An exposed β-strand asks two things of a binding partner: hydrogen bonds for its backbone, and suitable neighbours for a row of dissimilar side chains. On MLP-like protein 328 (MLP328) of Arabidopsis thaliana, that row mixed hydroxyl, aromatic, aliphatic and acidic groups, beside a lysine-bearing helix and a loop glutamate. The binder was a 123-residue nanobody. All structures and shifts in binding described here came from computation, not experiment.

Target sequence: MATSGTYVTEVPLKGSAEKHYKRWRSENHLFPDAIGHHIQGVTIHDGEWDSHGAIKIWNYTCDGKPEVFKERREIDDENMAVTFRGLEGHVMEQLKVYDVIFQFIQKSPDDIICKITMIWEKQNDDMPEPSNYMKFVKSLAADMDDHVLKA

Starting nanobody: AVQLQASGGGFVQPGGSLRLSCAASGFTFSDYAMGWFRQAPGKEREFVSAISWSGDSTYYADSVKGRFTISRDNSKNTVYLQMNSLRAEDTATYYCAADEWITYDTPKEYDYWGQGTQVTVSS

This is the structural model for those sequences.
């Protein structure tokens, strides 16, 4: 019997929801320069940087361990949300479903919430829940904040 | 020491209403998501409702959607559950819990738990 669940949190950010959304939607090539201690590389496997349905490969460090992750993204411009659907990688050895949604919501002229939703299912009952990956993606959003403001 | 003190339970007839409160201390309440769970005798603890630290996102189990409303007052370090149109199947001990994020599809260990308050719906 597989165990599954959904995590939801909110990360307060500053500036423009549209600019933050654009960074996550279309500008992942800027991540290594901005937050290189988390993300060492992002490459296109299929499609373009800004394409709905593009497949990208991420090289990142989580809990001091270098990992690789391959995702197909879904773009929802109406809600300023991008979904990364897990295809392959270290995380997929633990999880058979790993989908992460980043939605950017303007609260006031200079205050934003990034709502992070993680939908997951374990490969089997012996695998841990993905709390470390949730902490990781929260930190990505928080640390990217200053670099979107400067752009 | 962290404390979550749930109150407001009691006996009520079907169709009635109750409002549960959970007062928190010992941590920064405004940094935490809050949840309500319930457990009937002989059953597993199940998710009822959750609210994000900001109060902007709320979630409900399908069985309570439209009848229960979660809210929070960060100035009073308190989360509430307004329970309307109560039914016999709502009879349970209701627990509040706090965690860094919401978990709602599968019950999971939250960082902090309250002792619970009894809700009994009977004619």
């Amino acid at each position: 019997m597989a165990t599954s669940g959904t995590y939801v949190t909110e990360v307060p950010l500053k500036g423009s929801a549209e600019k933050h959304y654009k960074r996550w939607r279309s500008e992942n090539h800027l991540f290594p320069d901005a937050i290189g201690h988390h993300i060492q590389g992002v490459t296109i496997h299929d499609g373009e940087w800004d394409s709905h349905g593009a497949i990208k490969i991420w090289n990142y460090t989580c809990d001091g361990k270098p990992e690789v992750f391959k995702e197909r993204r879904e773009i929802d411009d109406e809600n300023m949300a991008v979904t990364f659907r897990g295809l392959e990688g270290h995380v997929m050895e633990q999880l058979k479903v790993y989908d992460v949604i980043f939605q950017f919501i303007q609260k006031s002229p200079d205050d934003i919430i990034c709502k992070i939703t993680m939908i997951w299912e374990k490969q089997n009952d012996d695998m841990p829940e993905p709390s470390n990956y949730m902490k990781f993606v929260k930190s990505l959003a928080a640390d990217m904040d200053d670099h979107v403001l400067k752009a | 020491a962290v404390q979550l003190q749930a109150s407001g339970g009691g006996f009520v007839q079907p169709g009635g209403s109750l409002r549960l409160s959970c007062a928190a201390s010992g941590f920064t309440f405004s940094d935490y998501a809050m949840g309500w769970f319930r457990q009937a005798p002989g059953k597993e603890r199940e998710f009822v409702s959750a609210i994000s630290w900001s109060g902007d996102s709320t979630y409900y189990a399908d069985s309570v959607k439209g009848r229960f409303t979660i809210s929070r007052d960060n100035s009073k370090n308190t989360v509430y559950l307004q329970m309307n149109s109560l039914r016999a199947e709502d009879t349970a001990t209701y627990y509040c819990a706090a965690d860094e994020w919401i978990t709602y599809d599968t019950p999971k260990e939250y960082d902090y738990w309250g002792q619970g308050t009894q809700v009994t719906v009977s004619s």

Residues were numbered sequentially along each chain, not by an antibody scheme. Initially, the binder's CDR2 loop surrounded target Glu10 with Ser52, Trp53, Ser54 and Ser57. In CDR3, Trp101 lay between the target's strand and helix, while residues 102 to 106 followed the strand from target Val8 to Ser4. Each step modified the best design so far, the incumbent.

## Step 1: Along the strand

The first swaps were Tyr104→Trp and Asp105→Ser. The tyrosine had rested against target Thr6 and Val8, while the aspartate touched Gly5 and hydrogen-bonded to Thr6. The pair left predicted affinity about as it was and was not kept.

Trp104 met the same target residues, and Ser105 and Thr103 bonded to the target's Thr6 backbone. The larger ring apparently found nothing new to cover.

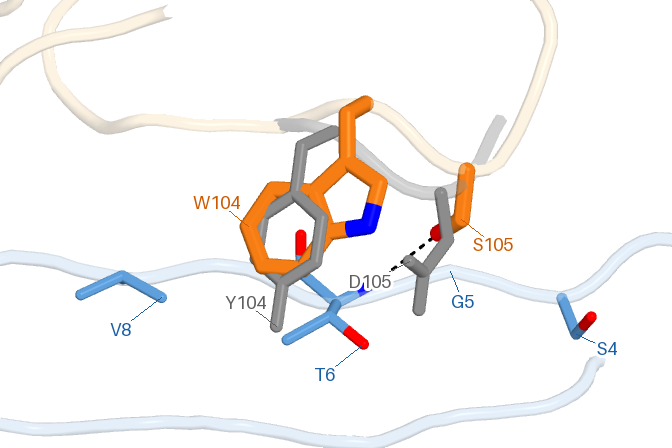
Tyr104→Trp and Asp105→Ser, with old side chains gray, new ones orange, and target Ser4, Gly5, Thr6 and Val8 blue. These views use one predicted model apiece and draw its polar contacts as dashes; the text counts only contacts that most of the models share.

## Step 2: Two hydroxyls

Asp105→Ser, again removing the carboxylate beside target Gly5 and Thr6, was paired with Ala50→Thr, at a CDR2 position without steady target contact. Introducing them increased predicted affinity, and both were carried forward.

Thr50 made no lasting contact, Ser105 only grazed target Gly5, and Tyr104 lost its packing against target Val8. These contacts did not explain the gain.

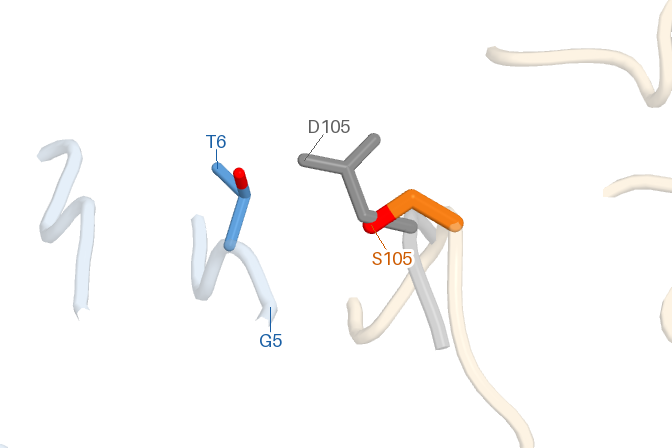
Asp105→Ser beside target Gly5 and Thr6.

## Step 3: Positions 50 and 99

Thr50→Ala and Asp99→Glu changed two residues that had no regular partner on the target. Modelled binding held steady, and the incumbent stayed.

Neither replacement engaged the target, although Ser105 settled against target Gly5. Threonine seemed dispensable at position 50.

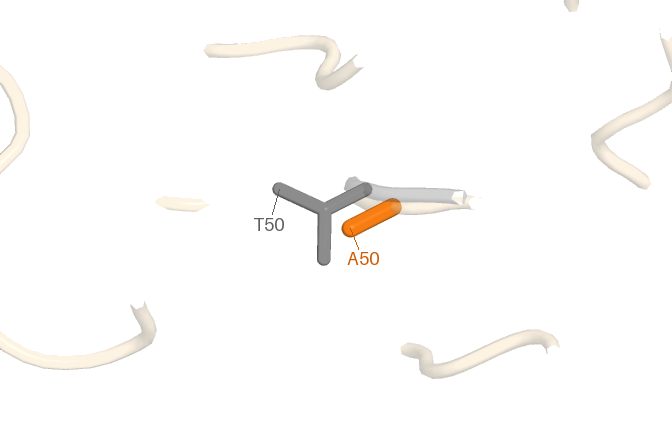
Thr50→Ala, with no target residue near enough to draw.

## Step 4: Acid to amide

Thr50→Ala was next combined with Glu109→Gln; neither old residue had consistently touched the target. Were these adopted, the prediction ran, the target would be held about equally tightly. They were set aside.

Gln109 merely brushed target Glu129, perhaps too lightly for the removal of a negative charge to matter.

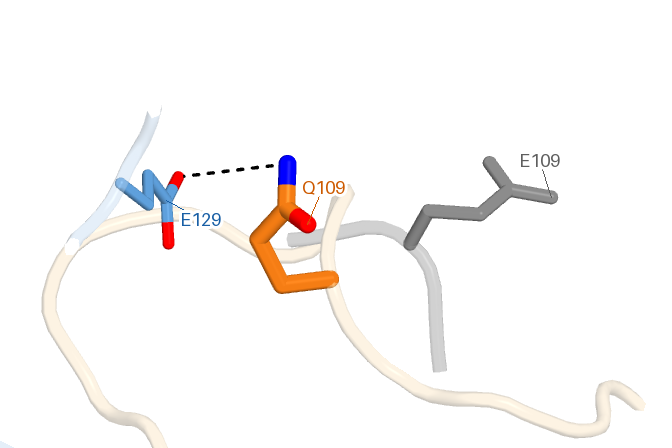
Glu109→Gln near target Glu129.

## Step 5: A cation at 103

Thr103→Arg replaced a residue lying against target Tyr7, and came with Thr50→Ala outside the contact surface. This binder was a comparable hit to the incumbent in the prediction, and did not replace it.

Arg103 kept the Tyr7 contact and formed a salt bridge to target Glu129, which binder Thr106 also now touched. Exposed ion pairs often barely repay the cost of shedding water, as may have happened here.

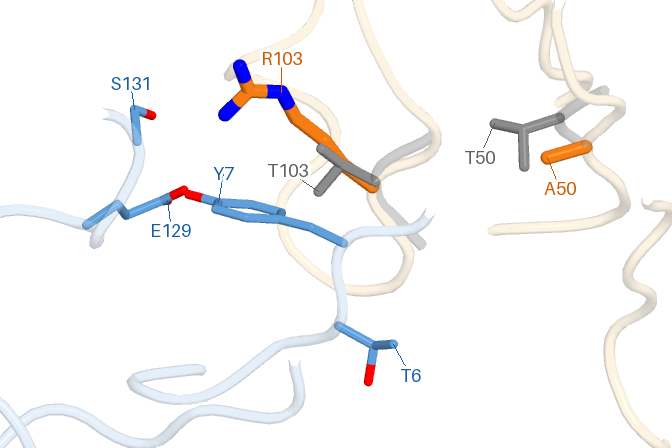
Thr103→Arg and Thr50→Ala, with target Thr6, Tyr7, Glu129 and Ser131.

## Step 6: Both contact loops

Ser57→Asp and Trp101→Tyr accompanied Thr50→Ala. The serine had hydrogen-bonded to target Glu10, and the tryptophan had spanned target Tyr7, Thr9, Ser131, Met134, Lys135 and Lys138. Far weaker binding was computed, and the swaps were dropped.

No reliable pose emerged. Plausibly Asp57 repelled target Glu10 and tyrosine covered less surface than the indole, but the effects could not be separated.

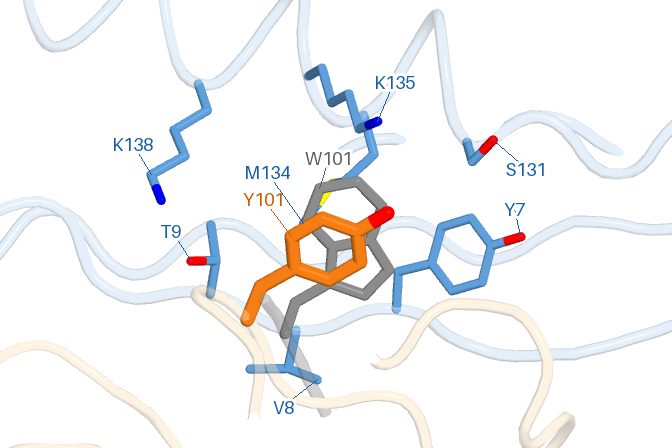
Trp101→Tyr among target Tyr7, Thr9, Ser131, Met134, Lys135 and Lys138.

## Step 7: Three smaller side chains

Trp101→Tyr, between the target's strand and helix, returned with Thr50→Ala and with Ser105→Gly, which removed a serine skimming target Gly5. Predicted affinity probably weakened, and the incumbent remained.

Again the binder could not be placed with confidence. Since Thr50→Ala had been tolerated elsewhere, the loss of tryptophan was the likeliest common cause, though it was never tested alone.

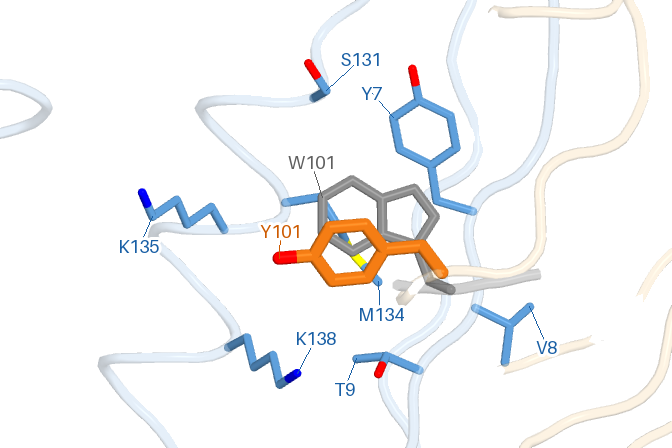
Trp101→Tyr between target residues 7 to 9 and Ser131, Met134, Lys135 and Lys138.

## Step 8: A methyl group at 103

Thr103→Ser trimmed the side chain touching target Tyr7, once more alongside Thr50→Ala. Introducing the two slightly increased predicted affinity, making this the incumbent and returning position 50 to alanine.

Ser103 still leaned on target Tyr7, and Ala50 had no steady partner. The methyl group appeared unnecessary, but the contacts offered no reason for the small gain.

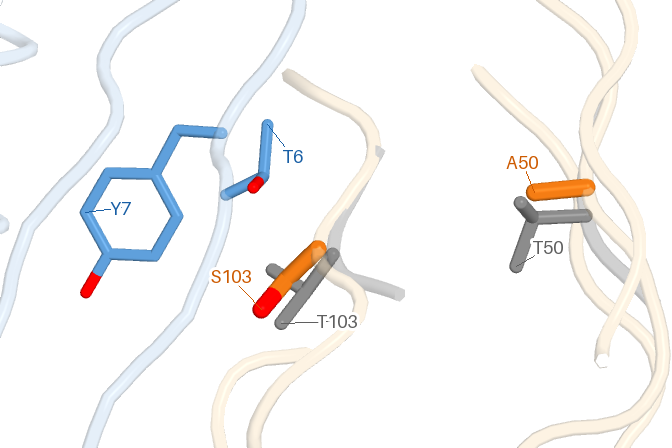
Thr103→Ser and Thr50→Ala, with target Thr6 and Tyr7.

## Step 9: Leucine and a charge reversal

The swaps were Tyr104→Leu and Lys108→Asp. By now the tyrosine touched only target Thr6, and the lysine had no persistent contact. Modelled binding improved over the incumbent, and both were retained.

Leu104 packed against target Thr6 and added a backbone-to-backbone hydrogen bond with it. Asp108 lay near the like charge of target Glu129, ordinarily a liability. Better strand pairing was therefore a plausible explanation, although neither swap was isolated.

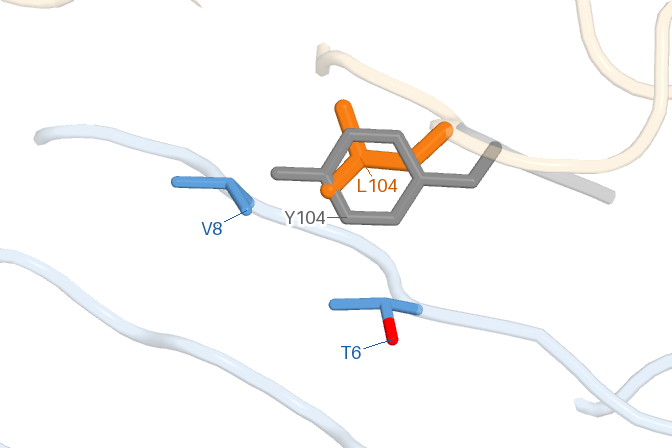
Tyr104→Leu beside target Thr6 and Val8.

## Step 10: An acid in CDR1

Ser30→Asp altered a residue with no stable target contact. With this swap adopted, the target was expected to be held about as tightly as before, so the serine stayed.

Asp30 found no partner either, and its charge presumably remained in water.

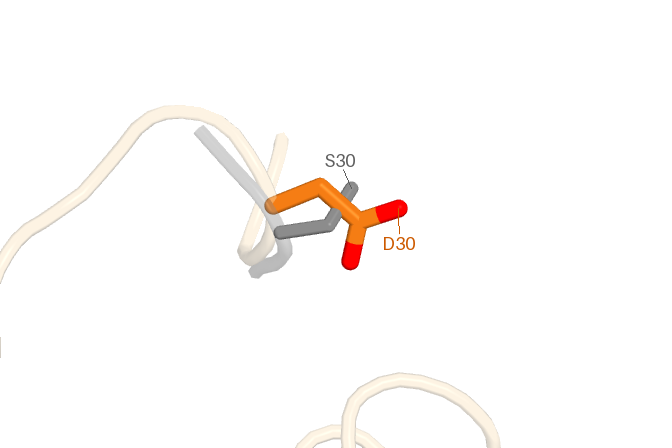
Ser30→Asp, with no target residue within drawing range.

## Step 11: Longer side chains

Ser57→Gln and Thr106→Leu replaced residues then hydrogen-bonded to target Glu10 and Glu129, respectively. The resulting binder was predicted to be a weaker hit than the incumbent and was discarded.

Gln57 lay against target Glu10 but bonded to target Lys115 instead, while Leu106 touched target Met1 and Ala2. Each glutamate had lost a hydrogen bond, which the new contacts apparently did not repay.

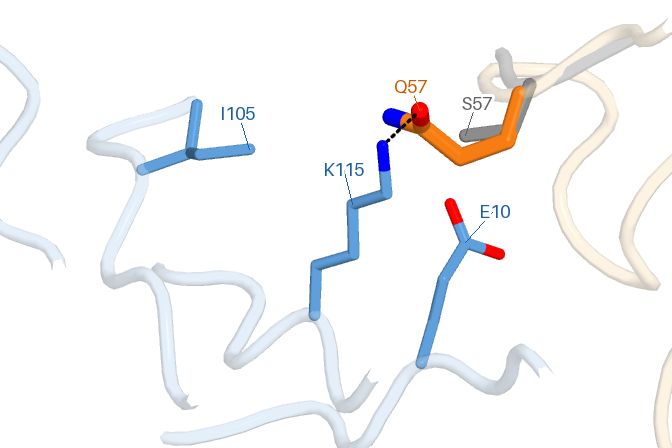
Ser57→Gln with target Glu10, Ile105 and Lys115.

## Step 12: Positions 98 and 106

Ala98→Arg changed a residue without steady target contact, and Thr106→Ser shortened the one bonded to target Glu129. Tighter binding was computed for the pair, and both passed into the incumbent.

Ser106 preserved that bond, Arg98 did not engage the target, and binder Glu109 gained a hydrogen bond to target Ser131. Either swap might have helped by adjusting how CDR3 sat.

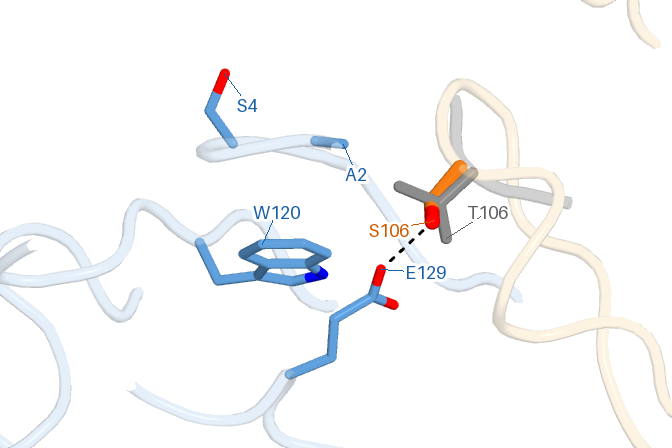
Thr106→Ser among target Ala2, Ser4, Trp120 and Glu129.

## Step 13: Positions 59, 104 and 108

Tyr59→Trp, Leu104→Thr and Asp108→Gly came together. Tyr59 had touched target Val8 and bonded to target Lys115; Leu104 had packed and paired with target Thr6; Asp108 had neighboured target Glu129. The combination weakened predicted affinity and was not kept.

Trp59 covered target Thr6 and Val8 but lacked the bond to Lys115. Thr104 retained backbone pairing without the packing, and Gly108 had no steady contact. Binder Ser105 and Glu109 also lost hydrogen bonds. Together these losses may have outweighed any relief of repulsion.

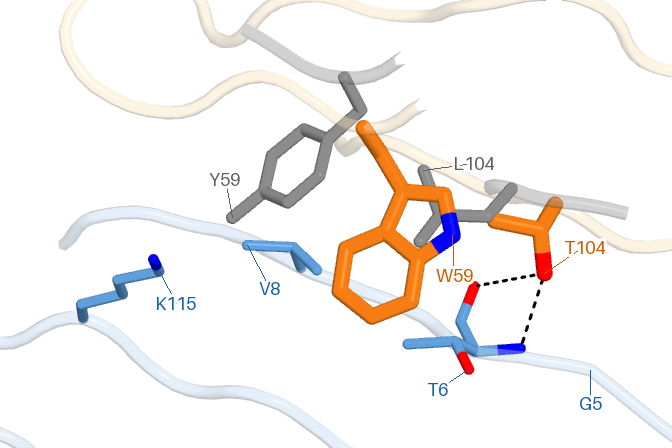
Tyr59→Trp and Leu104→Thr, with target Gly5, Thr6, Val8 and Lys115.

## Step 14: Across three loops

This step combined Asp31→Glu, Ser57→Thr, Ser103→Arg and Ser105→Gly. Asp31 had lacked a regular partner, while the three serines met target Glu10, Tyr7 and the Ser4 backbone, respectively. Introducing all four slightly increased predicted affinity, and they were carried forward.

Thr57 kept the bond to target Glu10. Arg103 packed against and bonded to target Tyr7 and formed a salt bridge with target Glu129, which was no longer close to binder Asp108. Glu31 stayed unengaged, Gly105 made only glancing contacts, and Tyr59 lost its bond to target Lys115. A better charge balance may have contributed, though arginine had brought no evident gain in step 5.

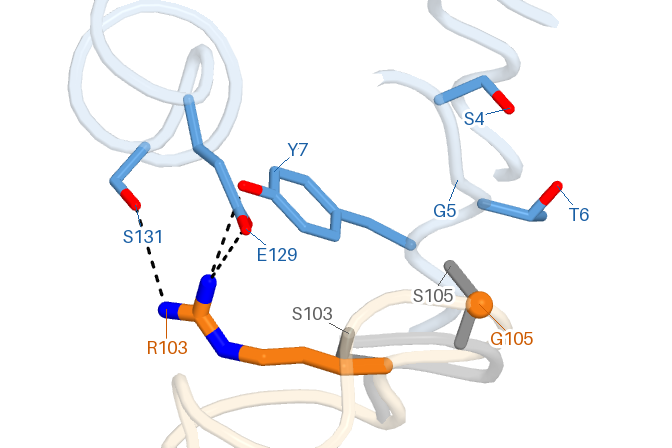
Ser103→Arg and Ser105→Gly, with target residues 4 to 7, Glu129 and Ser131.

## Step 15: The CDR3 proline

Pro107→Trp replaced a binder residue that had no sustained contact with the target. Modelled binding improved over the incumbent, and the swap was kept.

Trp107 made no steady contact either, and binder Glu109 ceased packing against target Glu129. The gain belonged to this swap, yet the contacts did not explain it; freeing the backbone from proline's ring was one possibility.

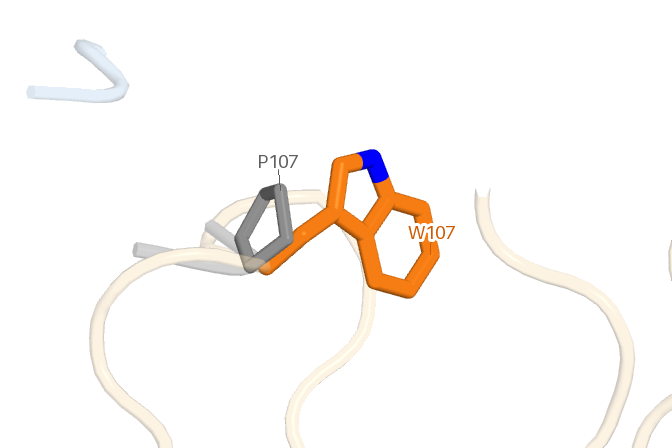
Pro107→Trp, with no target residue close enough to show.

## What the site asked of a binder

The design from step 15 was the best overall, with a confidently modelled interface and far better predicted binding than the start. It carried Asp31→Glu, Ser57→Thr, Ala98→Arg, Thr103→Arg, Tyr104→Leu, Asp105→Gly, Thr106→Ser, Pro107→Trp and Lys108→Asp.

Final nanobody: AVQLQASGGGFVQPGGSLRLSCAASGFTFSEYAMGWFRQAPGKEREFVSAISWSGDTTYYADSVKGRFTISRDNSKNTVYLQMNSLRAEDTATYYCARDEWIRLGSWDEYDYWGQGTQVTVSS

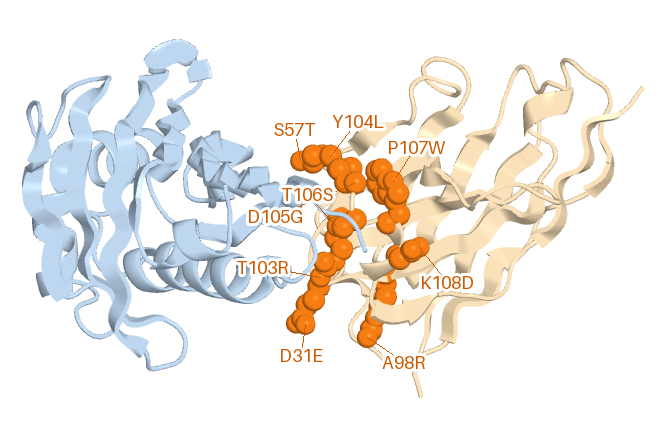
The final complex, with the target pale blue, the binder pale orange, and side chains that differ from the start as orange spheres.

The predictions favored small hydroxyl side chains at binder positions 52, 54 and 57 around target Glu10, with Trp53 covering target Glu10 and Pro12, Asp56 pairing with target Lys107, and Tyr59 against target Val8. In CDR3 they favored tryptophan at 101, bridging strand and helix, and aliphatic residues at 102 and 104 that both packed and paired backbones with target Val8 and Thr6.

Position 103 accepted threonine, serine or arginine against target Tyr7, with arginine also reaching Glu129. Small residues suited 105 and 106, the latter finally resting against target Trp120. Tryptophan was preferred to proline at 107 despite lacking a steady contact.

The swaps to avoid, each seen only in combination, were a smaller ring at 101, an acid or long amide at 57, leucine at 106, and tryptophan at 59 with threonine at 104 and glycine at 108.